# A minibinder on the helical face of GemA

The binder, a helical protein of 67 residues, covered a surface of regulatory protein GemA where two helices and their neighboring loops presented a mixture of nonpolar and charged side chains. All structures and effects on binding described here came from computation, not experiment.

Target sequence: MAAARHTGGRKPASIRTLWAIAKSEELKLSDEDLHAVVYRETGKESMKKLSQGEINTLARILQNMKDGVQRDVNAKRIDEGGNAQTERQRRKIYALCDALGWNDDPRRLEGFVKRVTHVDRVEWLSIPQCEKVIEGLKAMVARQKKKGEISE

Starting binder: QSRRGRRFLFFRNNFLDIRQQARQVRNRKPRRRLLRLARRLLELMGKVDPAAFARFVRRHPRIVAGQ

Predicted starting complex, target first:
């Protein structure tokens, strides 16, 4: 029997799950596109006879596509009224964030900066404050490389 | 390589695979569907990494044009 019988939110994928992911703002797949994905993975032109295993596989495939569309929200911060003296340092900060996988939420970088420097905006950092942020981010990147793969 | 670069390669590889698969499908309806999906993946390649996409287009104009 299922060890997860009392954990809410763990439901198997359904046909509605496939449509919801396919029609997401990130993917915007047409009806024909979803049928193409189904045909590619199962050889079936119709969704009527999909097994639960096929539905689960399709949901995983579609979710992987959706996750791949993720925008880099930190890239917009370069030249947003920032101090020209720190432009190269800020570019380095944003590159380190990309290596850490922080591109999906600007609050991750902002939170780190606030903890290290007590400054609310990356654009307001002084030269020495940027140096502190860079060293902290480099240390975090180094830790991730020891635990797993961050390509360089 | 960055996460953006890995995501571009993910969509590029899927685009190329689907294009190849469509060439081997004889039924017109599923072949047309696969080719439409390939075009959608091409659009997503441009969305996730515009610079890498511009380079891809320059190097492979016939593939991008649907040849």
């Amino acid at each position: 029997m299922a060890a997860a019988r009392h954990t809410g939110g763990r439901k198997p994928a359904s046909i509605r799950t496939l449509w919801a992911i396919a029609k997401s703002e990130e993917l915007k797949l047409s009806d024909e596109d979803l049928h193409a994905v189904v045909y590619r993975e199962t050889g079936k032109e119709s969704m009527k006879k999909l097994s639960q295993g096929e539905i689960n596989t399709l949901a995983r495939i579609l979710q992987n596509m959706k996750d791949g569309v993720q925008r880099d929200v930190n890239a917009k911060r370069i030249d947003e009224g920032g101090n020209a003296q720190t432009e190269r340092q800020r570019r380095k900060i944003y590159a380190l964030c990309d290596a850490l996988g922080w591109n999906d939420d600007p609050r991750r970088l902002e939170g780190f900066v606030k903890r290290v420097t007590h400054v609310d905006r990356v654009e307001w950092l002084s030269i020495p404050q940027c140096e502190k942020v860079i060293e902290g981010l480099k240390a975090m990147v180094a830790r991730q490389k020891k635990k797993g793969e961050i390509s360089e | 390589q960055s996460r953006r670069g890995r995501r571009f390669l993910f969509f590029r590889n899927n685009f190329l695979d689907i294009r190849q698969q469509a060439r081997q499908v004889r039924n017109r309806k599923p072949r047309r569907r696969l080719l439409r999906l390939a075009r959608r993946l091409l659009e997503l390649m441009g969305k996730v990494d515009p610079a890498a996409f511009a380079r891809f287009v320059r190097r492979h104009p016939r593939i991008v044009a649907g040849q």

Each variant was built on the best design so far, called the template, and compared with it. Substitutions always refer to the binder, and GemA residues are marked as the target's.

## The two long binder helices

The first variant combined D17M, L34V and L37M. In helix 1, D17 had grazed target R40, while in helix 2, L34 had rested on target Y39 and L37 on target A36 and V37. The set was predicted to be severely damaging. No reliable binding mode emerged, so new contacts could not be read. The two leucines may have fitted this patch better than a shorter valine and a more flexible methionine.

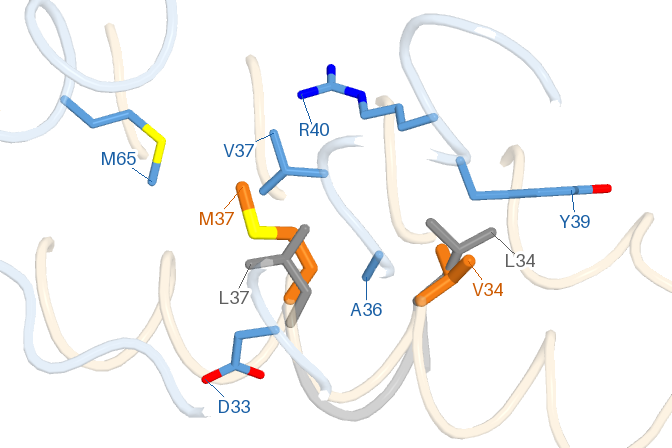
L37M and L34V near target A36, V37 and Y39, overlaid on the earlier pose, with old side chains gray, new ones orange and target residues blue. Here and below, any dashes link polar atoms that lie close in one sampled model; the text goes by what most predictions agree on, which may be fewer bonds.

F11I, L41S and V48A altered a nonpolar cluster. F11 had covered target M65, G68 and V69, L41 had brushed target M65, and V48 had met target V69. The model predicted a large destabilization and could not place the binder with confidence. All three side chains became smaller, which plausibly left too little nonpolar surface against this target helix.

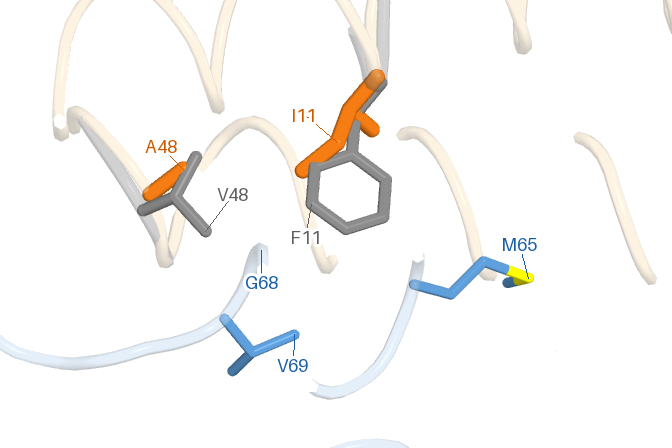
F11I and V48A overlaid on the earlier pose, beside target M65, G68 and V69.

## The ends of helix 2 and the chain termini

P30V was paired with Q67V. P30 had lain against target Y39 and E45 at the start of helix 2, and the C-terminal Q67 had no lasting partner. Together they were predicted to be highly damaging. V30 kept both of the proline's partners, and V67 stayed free. Binder Q21 traded its hydrogen bond to target R40 for packing, and binder R36 gained a salt bridge to target E32. These modest changes did not explain so large a loss.

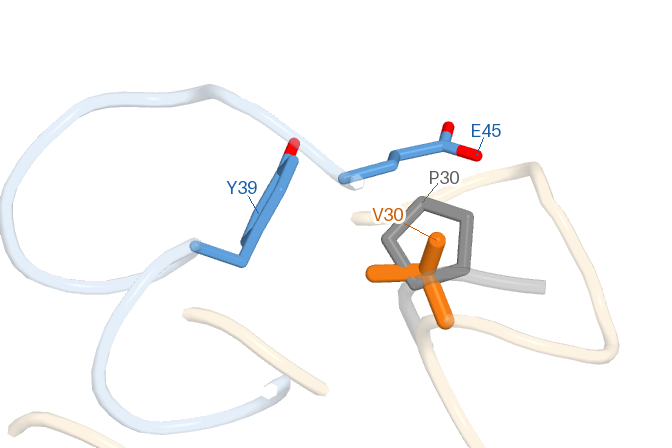
P30V with target Y39 and E45.

R33Q and K47E removed two positive charges. R33 had stretched across target E32, H35 and A36, forming a salt bridge with the glutamate, and K47 had leaned on target V69. The pair was predicted to destabilize the complex strongly. In a shifted pose, Q33 only skimmed target A36 and E47 had no steady contact. Lost packing at both ends of the helix was a likely contributor.

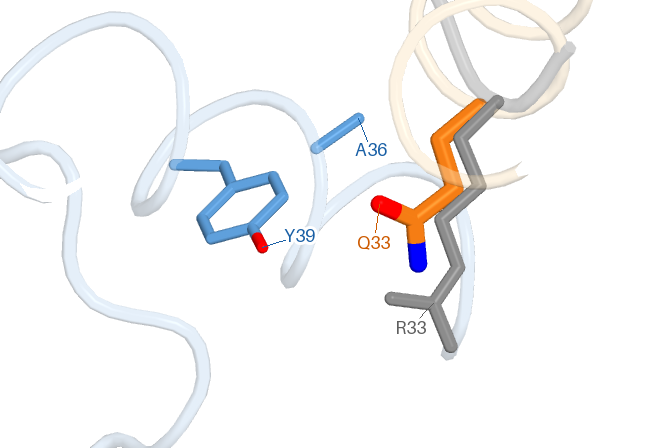
R33Q near target A36 and Y39, with the old binder overlaid on the new pose.

R36K, R40H and L41R fell in the middle of helix 2. R36 had lightly touched target D33, binder R40 had hydrogen-bonded to the backbone of target L27, and L41 had sat at the edge of target M65. A heavily damaging effect was predicted, with no dependable pose. Histidine may have been too short to reach the backbone, and a charge at position 41 may have suited the methionine poorly.

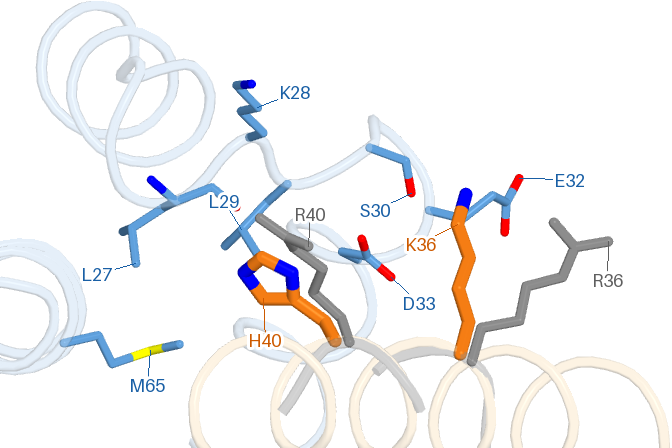
R40H and R36K overlaid on the earlier pose, near target L27, K28, L29 and D33.

R3M, R7E and N27L came next. R3 had contacted target G101, R7 had lain over target G68, and the loop residue N27 had been marginally in touch with target E45. This variant was predicted to be far less stable as a complex. The binder moved, leaving M3 just within reach of target R71 and L27 still at the fringe of target E45. E7 kept target G68 and formed a salt bridge with target R71, so the contacts gave no clear cause for the drop.

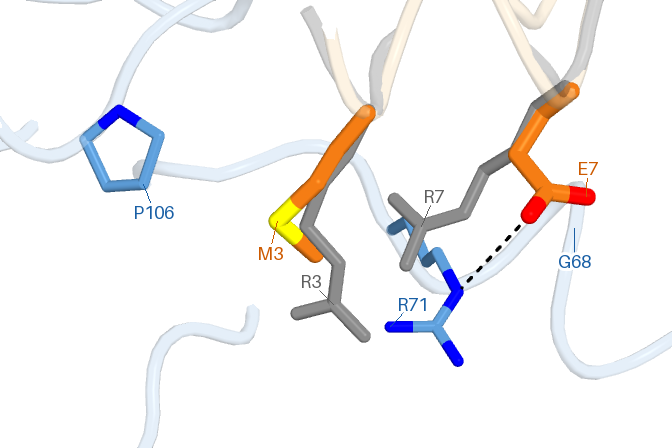
R7E and R3M with target G68, R71 and P106.

## Helix 2 against target M65 and the L27 loop

G5E, L41Y and K47Q were tried together. G5 had made no persistent contact, L41 had only grazed target M65, and K47 had rested on target V69. The combination was predicted to be advantageous and became the template. Y41 packed against target M65, which binder F11 released, and binder L34 gained target R40. E5 remained unengaged, and Q47 loosened its contact with target V69. An aromatic ring against methionine was a plausible source of the gain, although replacing glycine might also have steadied helix 1.

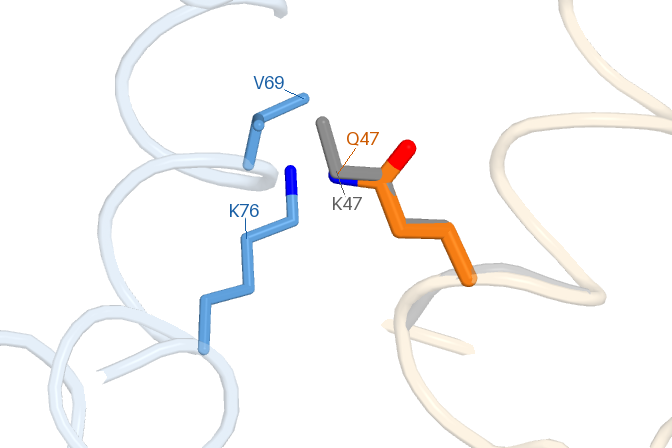
K47Q near target V69 and K76.

The following variant carried R36S, R40K and L44F. R36 had brushed target S30, E32 and D33. Binder R40 had bonded to the backbone of target L27 and lain along target L29, and L44 had touched target M65 and V69. These substitutions were predicted to stabilize the complex, and all were carried forward. S36 formed a hydrogen bond with target D33, K40 preserved the arginine's contacts, and F44 spanned target L27, L29 and V69. The larger ring and the well-placed hydroxyl may both have helped.

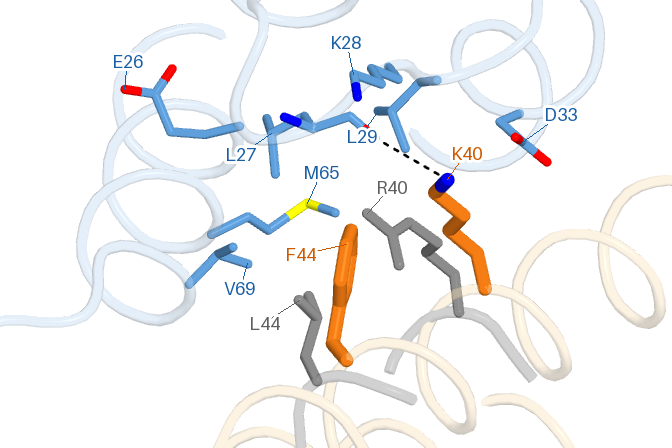
R40K and L44F with target L27, L29, M65 and V69.

## The acidic patch at target E32 and D33

F10T, L34I and S36N changed residues that had, respectively, skimmed target N64 and M65, packed against target Y39 and R40, and hydrogen-bonded to target D33. The prediction was a damaging effect. T10 lost contact, I34 kept only target Y39, and N36 merely grazed target E32 and D33. Binder K40 and F44 picked up target K28 and M65, but this apparently did not offset the missing hydrogen bond and reduced packing.

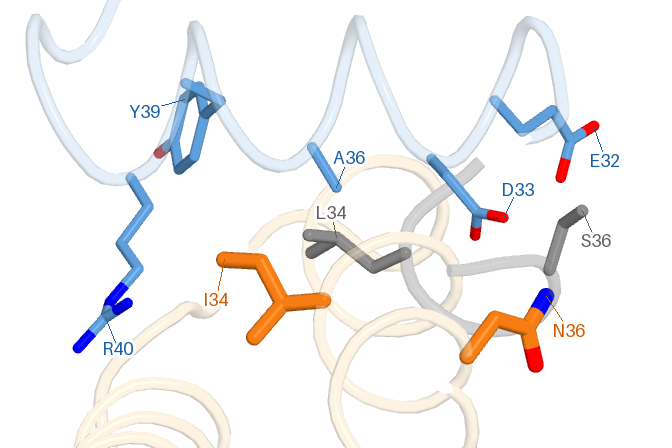
L34I and S36N with target E32, D33, Y39 and R40.

R32E, S36A and K40Q were then combined. R32 had been in slight contact with target E32, S36 had bonded to target D33, and K40 had engaged target L29 and the backbone of target L27. The set was predicted to destabilize the complex. The pose shifted, binder E32 found no partner, A36 could not hydrogen-bond through its side chain, and Q40 retained only target L29. Losing two hydrogen bonds while adding negative charge near an acidic patch probably accounted for this.

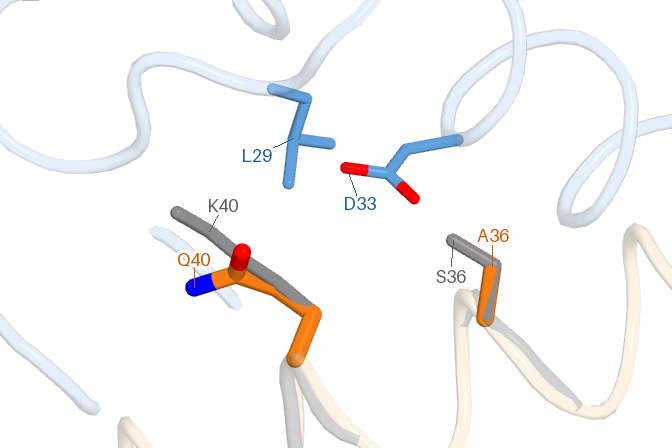
K40Q and S36A with target L29 and D33.

Another variant introduced R7H, F11K and R33F. R7 had hydrogen-bonded to the backbone of target G68, V69 and Q70, F11 had covered target G68 and V69, and R33 had held its packing and salt bridge around target E32. The changes were predicted to be tolerated, and the template stayed. In a shifted pose, H7 met target R71 and A75, and both H7 and K11 made polar contacts with target D72. F33 still covered target E32, H35 and A36. The new interactions may have balanced those lost, including the bond from binder N14 to target R40.

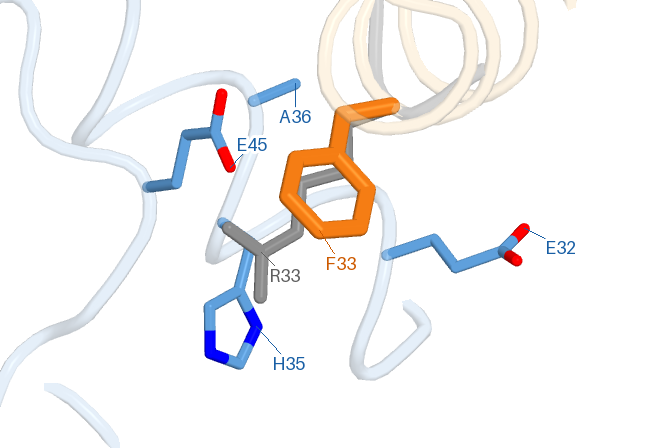
R33F with target E32, H35, A36 and E45.

V25I, R33M and Y41F involved a light contact with target Y39, the arginine over target E32, H35 and A36, and the ring against target M65. Predicted binding was essentially unchanged, so none was adopted. I25 settled against target Y39, M33 kept the arginine's packing, and F41 stayed on target M65. This suggested that neither the charge at position 33 nor the hydroxyl at position 41 was essential.

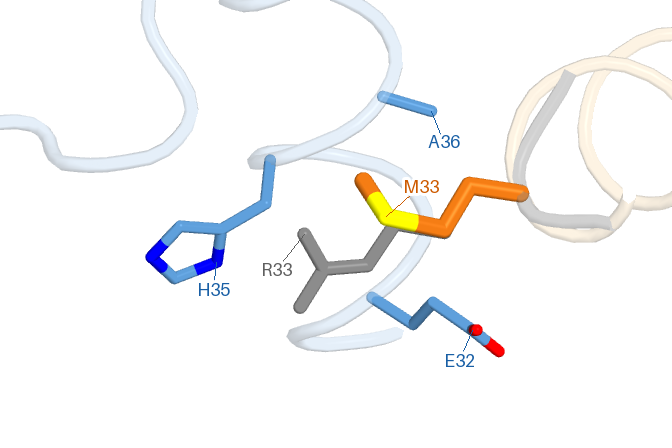
R33M with target E32, H35 and A36.

## Around target R40 and its helix

I18D, Q21E and S36R added three charges. I18 and Q21 had both lain against target R40, with Q21 also hydrogen-bonding to it, and S36 had bonded to target D33. The trio was predicted to be severely damaging. D18 formed salt bridges with target R40 and R88, and R36 with target E32 and D33. However, the binder shifted, E21 only brushed target R88, and binder N14 and D17 lost their polar links to target R40. The new ion pairs seemed a poor exchange for the original network around that arginine.

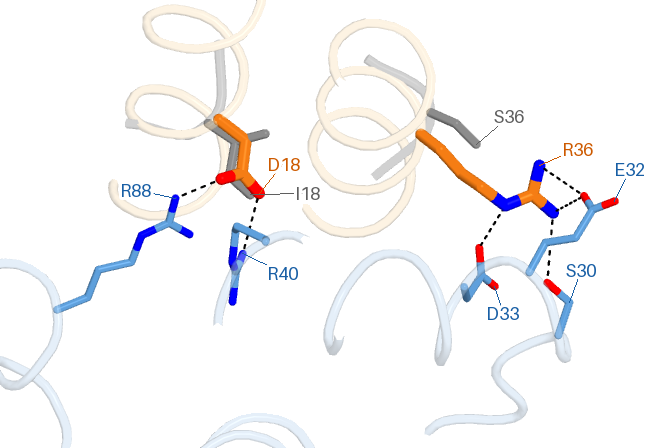
S36R and I18D with target E32, D33, R40 and R88.

F10H, L37F and K40R followed. F10 had bordered target N64 and M65, L37 had sat on target A36 and V37, and K40 had contacted target L27 and L29. Their predicted effect was destabilizing. F37 reached additionally to target L29, D33 and M65, while binder Y41 lost target M65 and binder F44 gained it. H10 made no steady contact, and binder R40 kept its backbone bond but left target L29. The extra ring may have crowded an already occupied site.

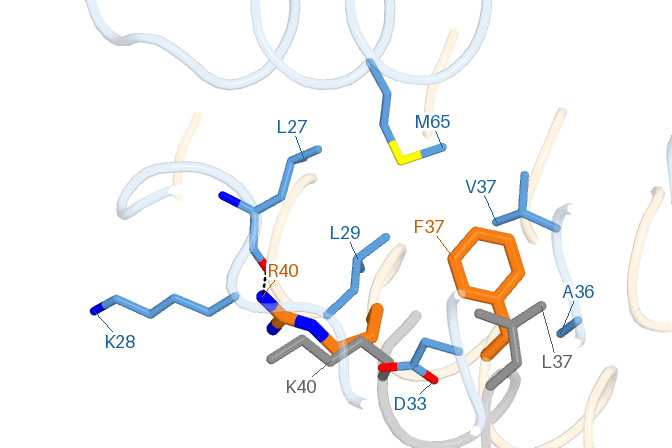
L37F and K40R with target L27, L29, A36, V37 and M65.

## The edge at target E45 and the length of helix 1

R3K and N27K replaced an arginine that had formed a salt bridge with target D72 and an asparagine that had grazed target E45. The pair was predicted to be neutral and was not retained. K3 lost contact, while K27 formed a salt bridge with target E45. One peripheral ion pair may simply have replaced another.

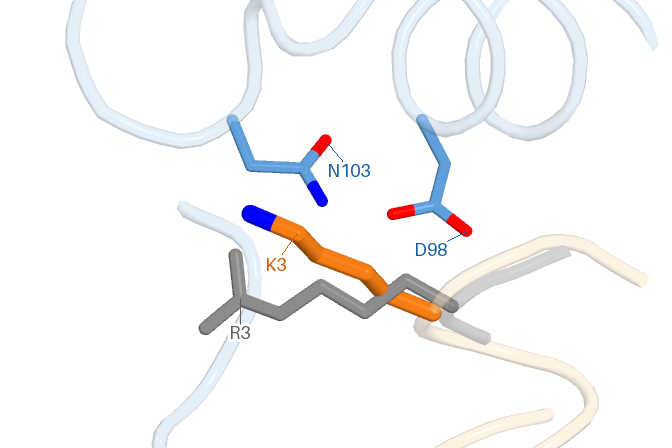
R3K with target D98 and N103.

I18T was combined with P30V. I18 had rested against target R40, and P30 against target Y39 and E45. The model predicted an advantageous effect, and this variant became the template. T18 preserved the packing and added a hydrogen bond to target R40, while V30 kept the proline's partners. Binder N27 and R33 gained hydrogen bonds to target E45, although salt bridges from binder D17 and R33 disappeared. Because P30V had also appeared in a much poorer variant, threonine was the more tempting explanation, but neither substitution was tested alone.

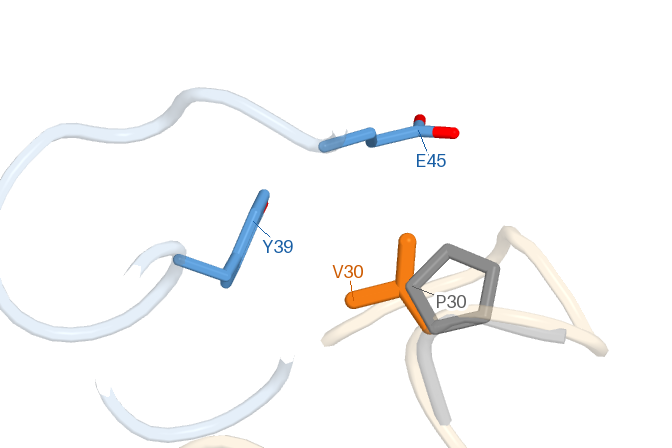
P30V beside target Y39 and E45, with the old binder overlaid on the new pose.

R4Q and R7S changed two N-terminal arginines. R4 had brushed target A75, and R7 had lain on target G68 and bonded to its backbone. Both together were predicted to be tolerated, leaving the template in place. Q4 skimmed target D72, and S7 reproduced both interactions with target G68, suggesting that a small hydrogen-bond donor could suffice there.

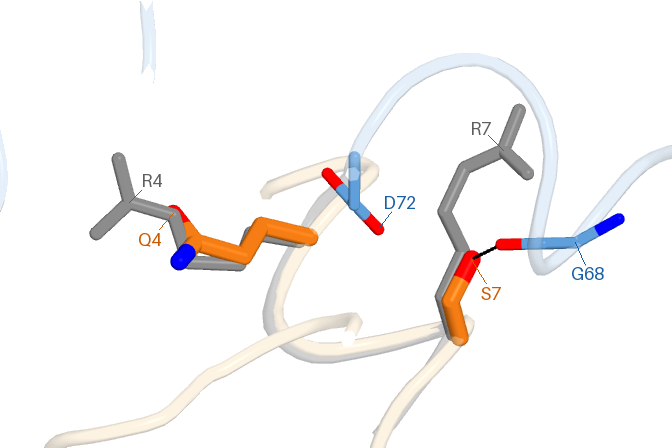
R4Q and R7S with target G68 and D72.

F11S, N14W and T18Y ran along one face of helix 1. F11 had covered target M65, G68 and V69, and N14 and T18 had each hydrogen-bonded to target R40. A large destabilization was predicted, and no trustworthy complex was obtained. Two bulky rings may have obstructed the arginine, while serine offered little to replace the phenylalanine's packing.

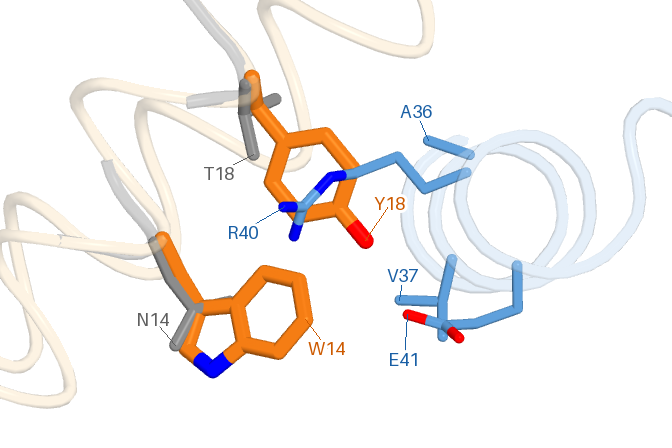
N14W and T18Y overlaid on the earlier pose, near target A36, V37, R40 and E41.

R32Y and A51Y replaced an arginine that had formed a salt bridge with target E32 and a helix 3 alanine with no stable target contact. They were predicted to make little difference and were not carried forward. Y32 rested against target E32, perhaps compensating for the salt bridge, and Y51 remained unengaged.

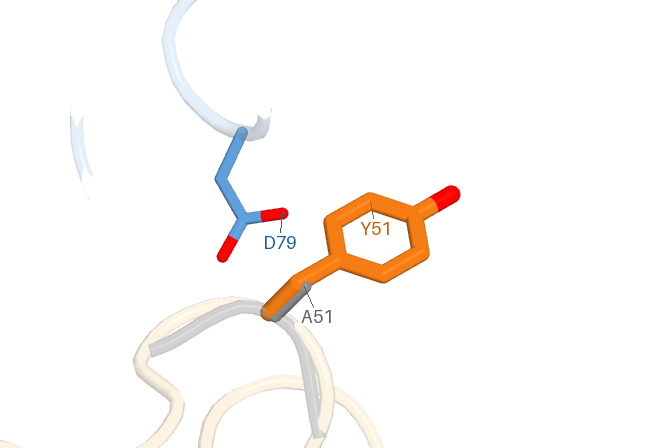
A51Y with target D79.

## What the GemA surface favored

The best design carried G5E, I18T, P30V, R36S, R40K, L41Y, L44F and K47Q. It had a confidently modelled interface and was predicted to bind far better than the starting design.

Final binder: QSRRERRFLFFRNNFLDTRQQARQVRNRKVRRRLLSLARKYLEFMGQVDPAAFARFVRRHPRIVAGQ

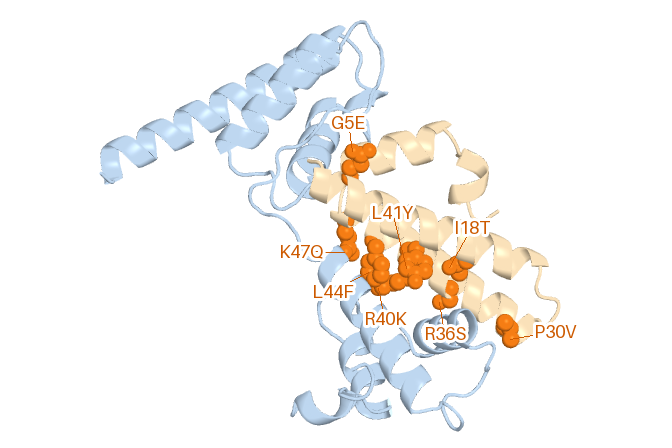
The final complex, with the target pale blue, the binder pale orange and side chains that differ from the start shown as orange spheres.

Because substitutions came in groups, individual preferences remained inferences. The predictions favored a nonpolar center, with tyrosine or phenylalanine at binder position 41 against target M65, phenylalanine at 44 across target L27, L29 and V69, and leucines at 34 and 37 along target A36 to R40. Binder F11 and V48 completed the cover of target V69, although lysine at 11 was tolerated in a shifted pose.

Around that center, the models favored well-placed hydrogen bonds: binder N14, T18 and Q21 to target R40, serine at 36 to target D33, and lysine at 40 to the backbone of the target L27 loop. Position 33 appeared to need a large side chain over target E32, H35 and A36, charged or not, while positions 3, 4, 32 and 51 accepted some change.

The predictions argued against shrinking the nonpolar cluster, placing charge at 41 or extra bulk at 37, and giving up the hydrogen bonds at 36 and 40. They also disfavored replacing the compact, neutral partners of target R40 with acids or bulky rings, even where new salt bridges formed.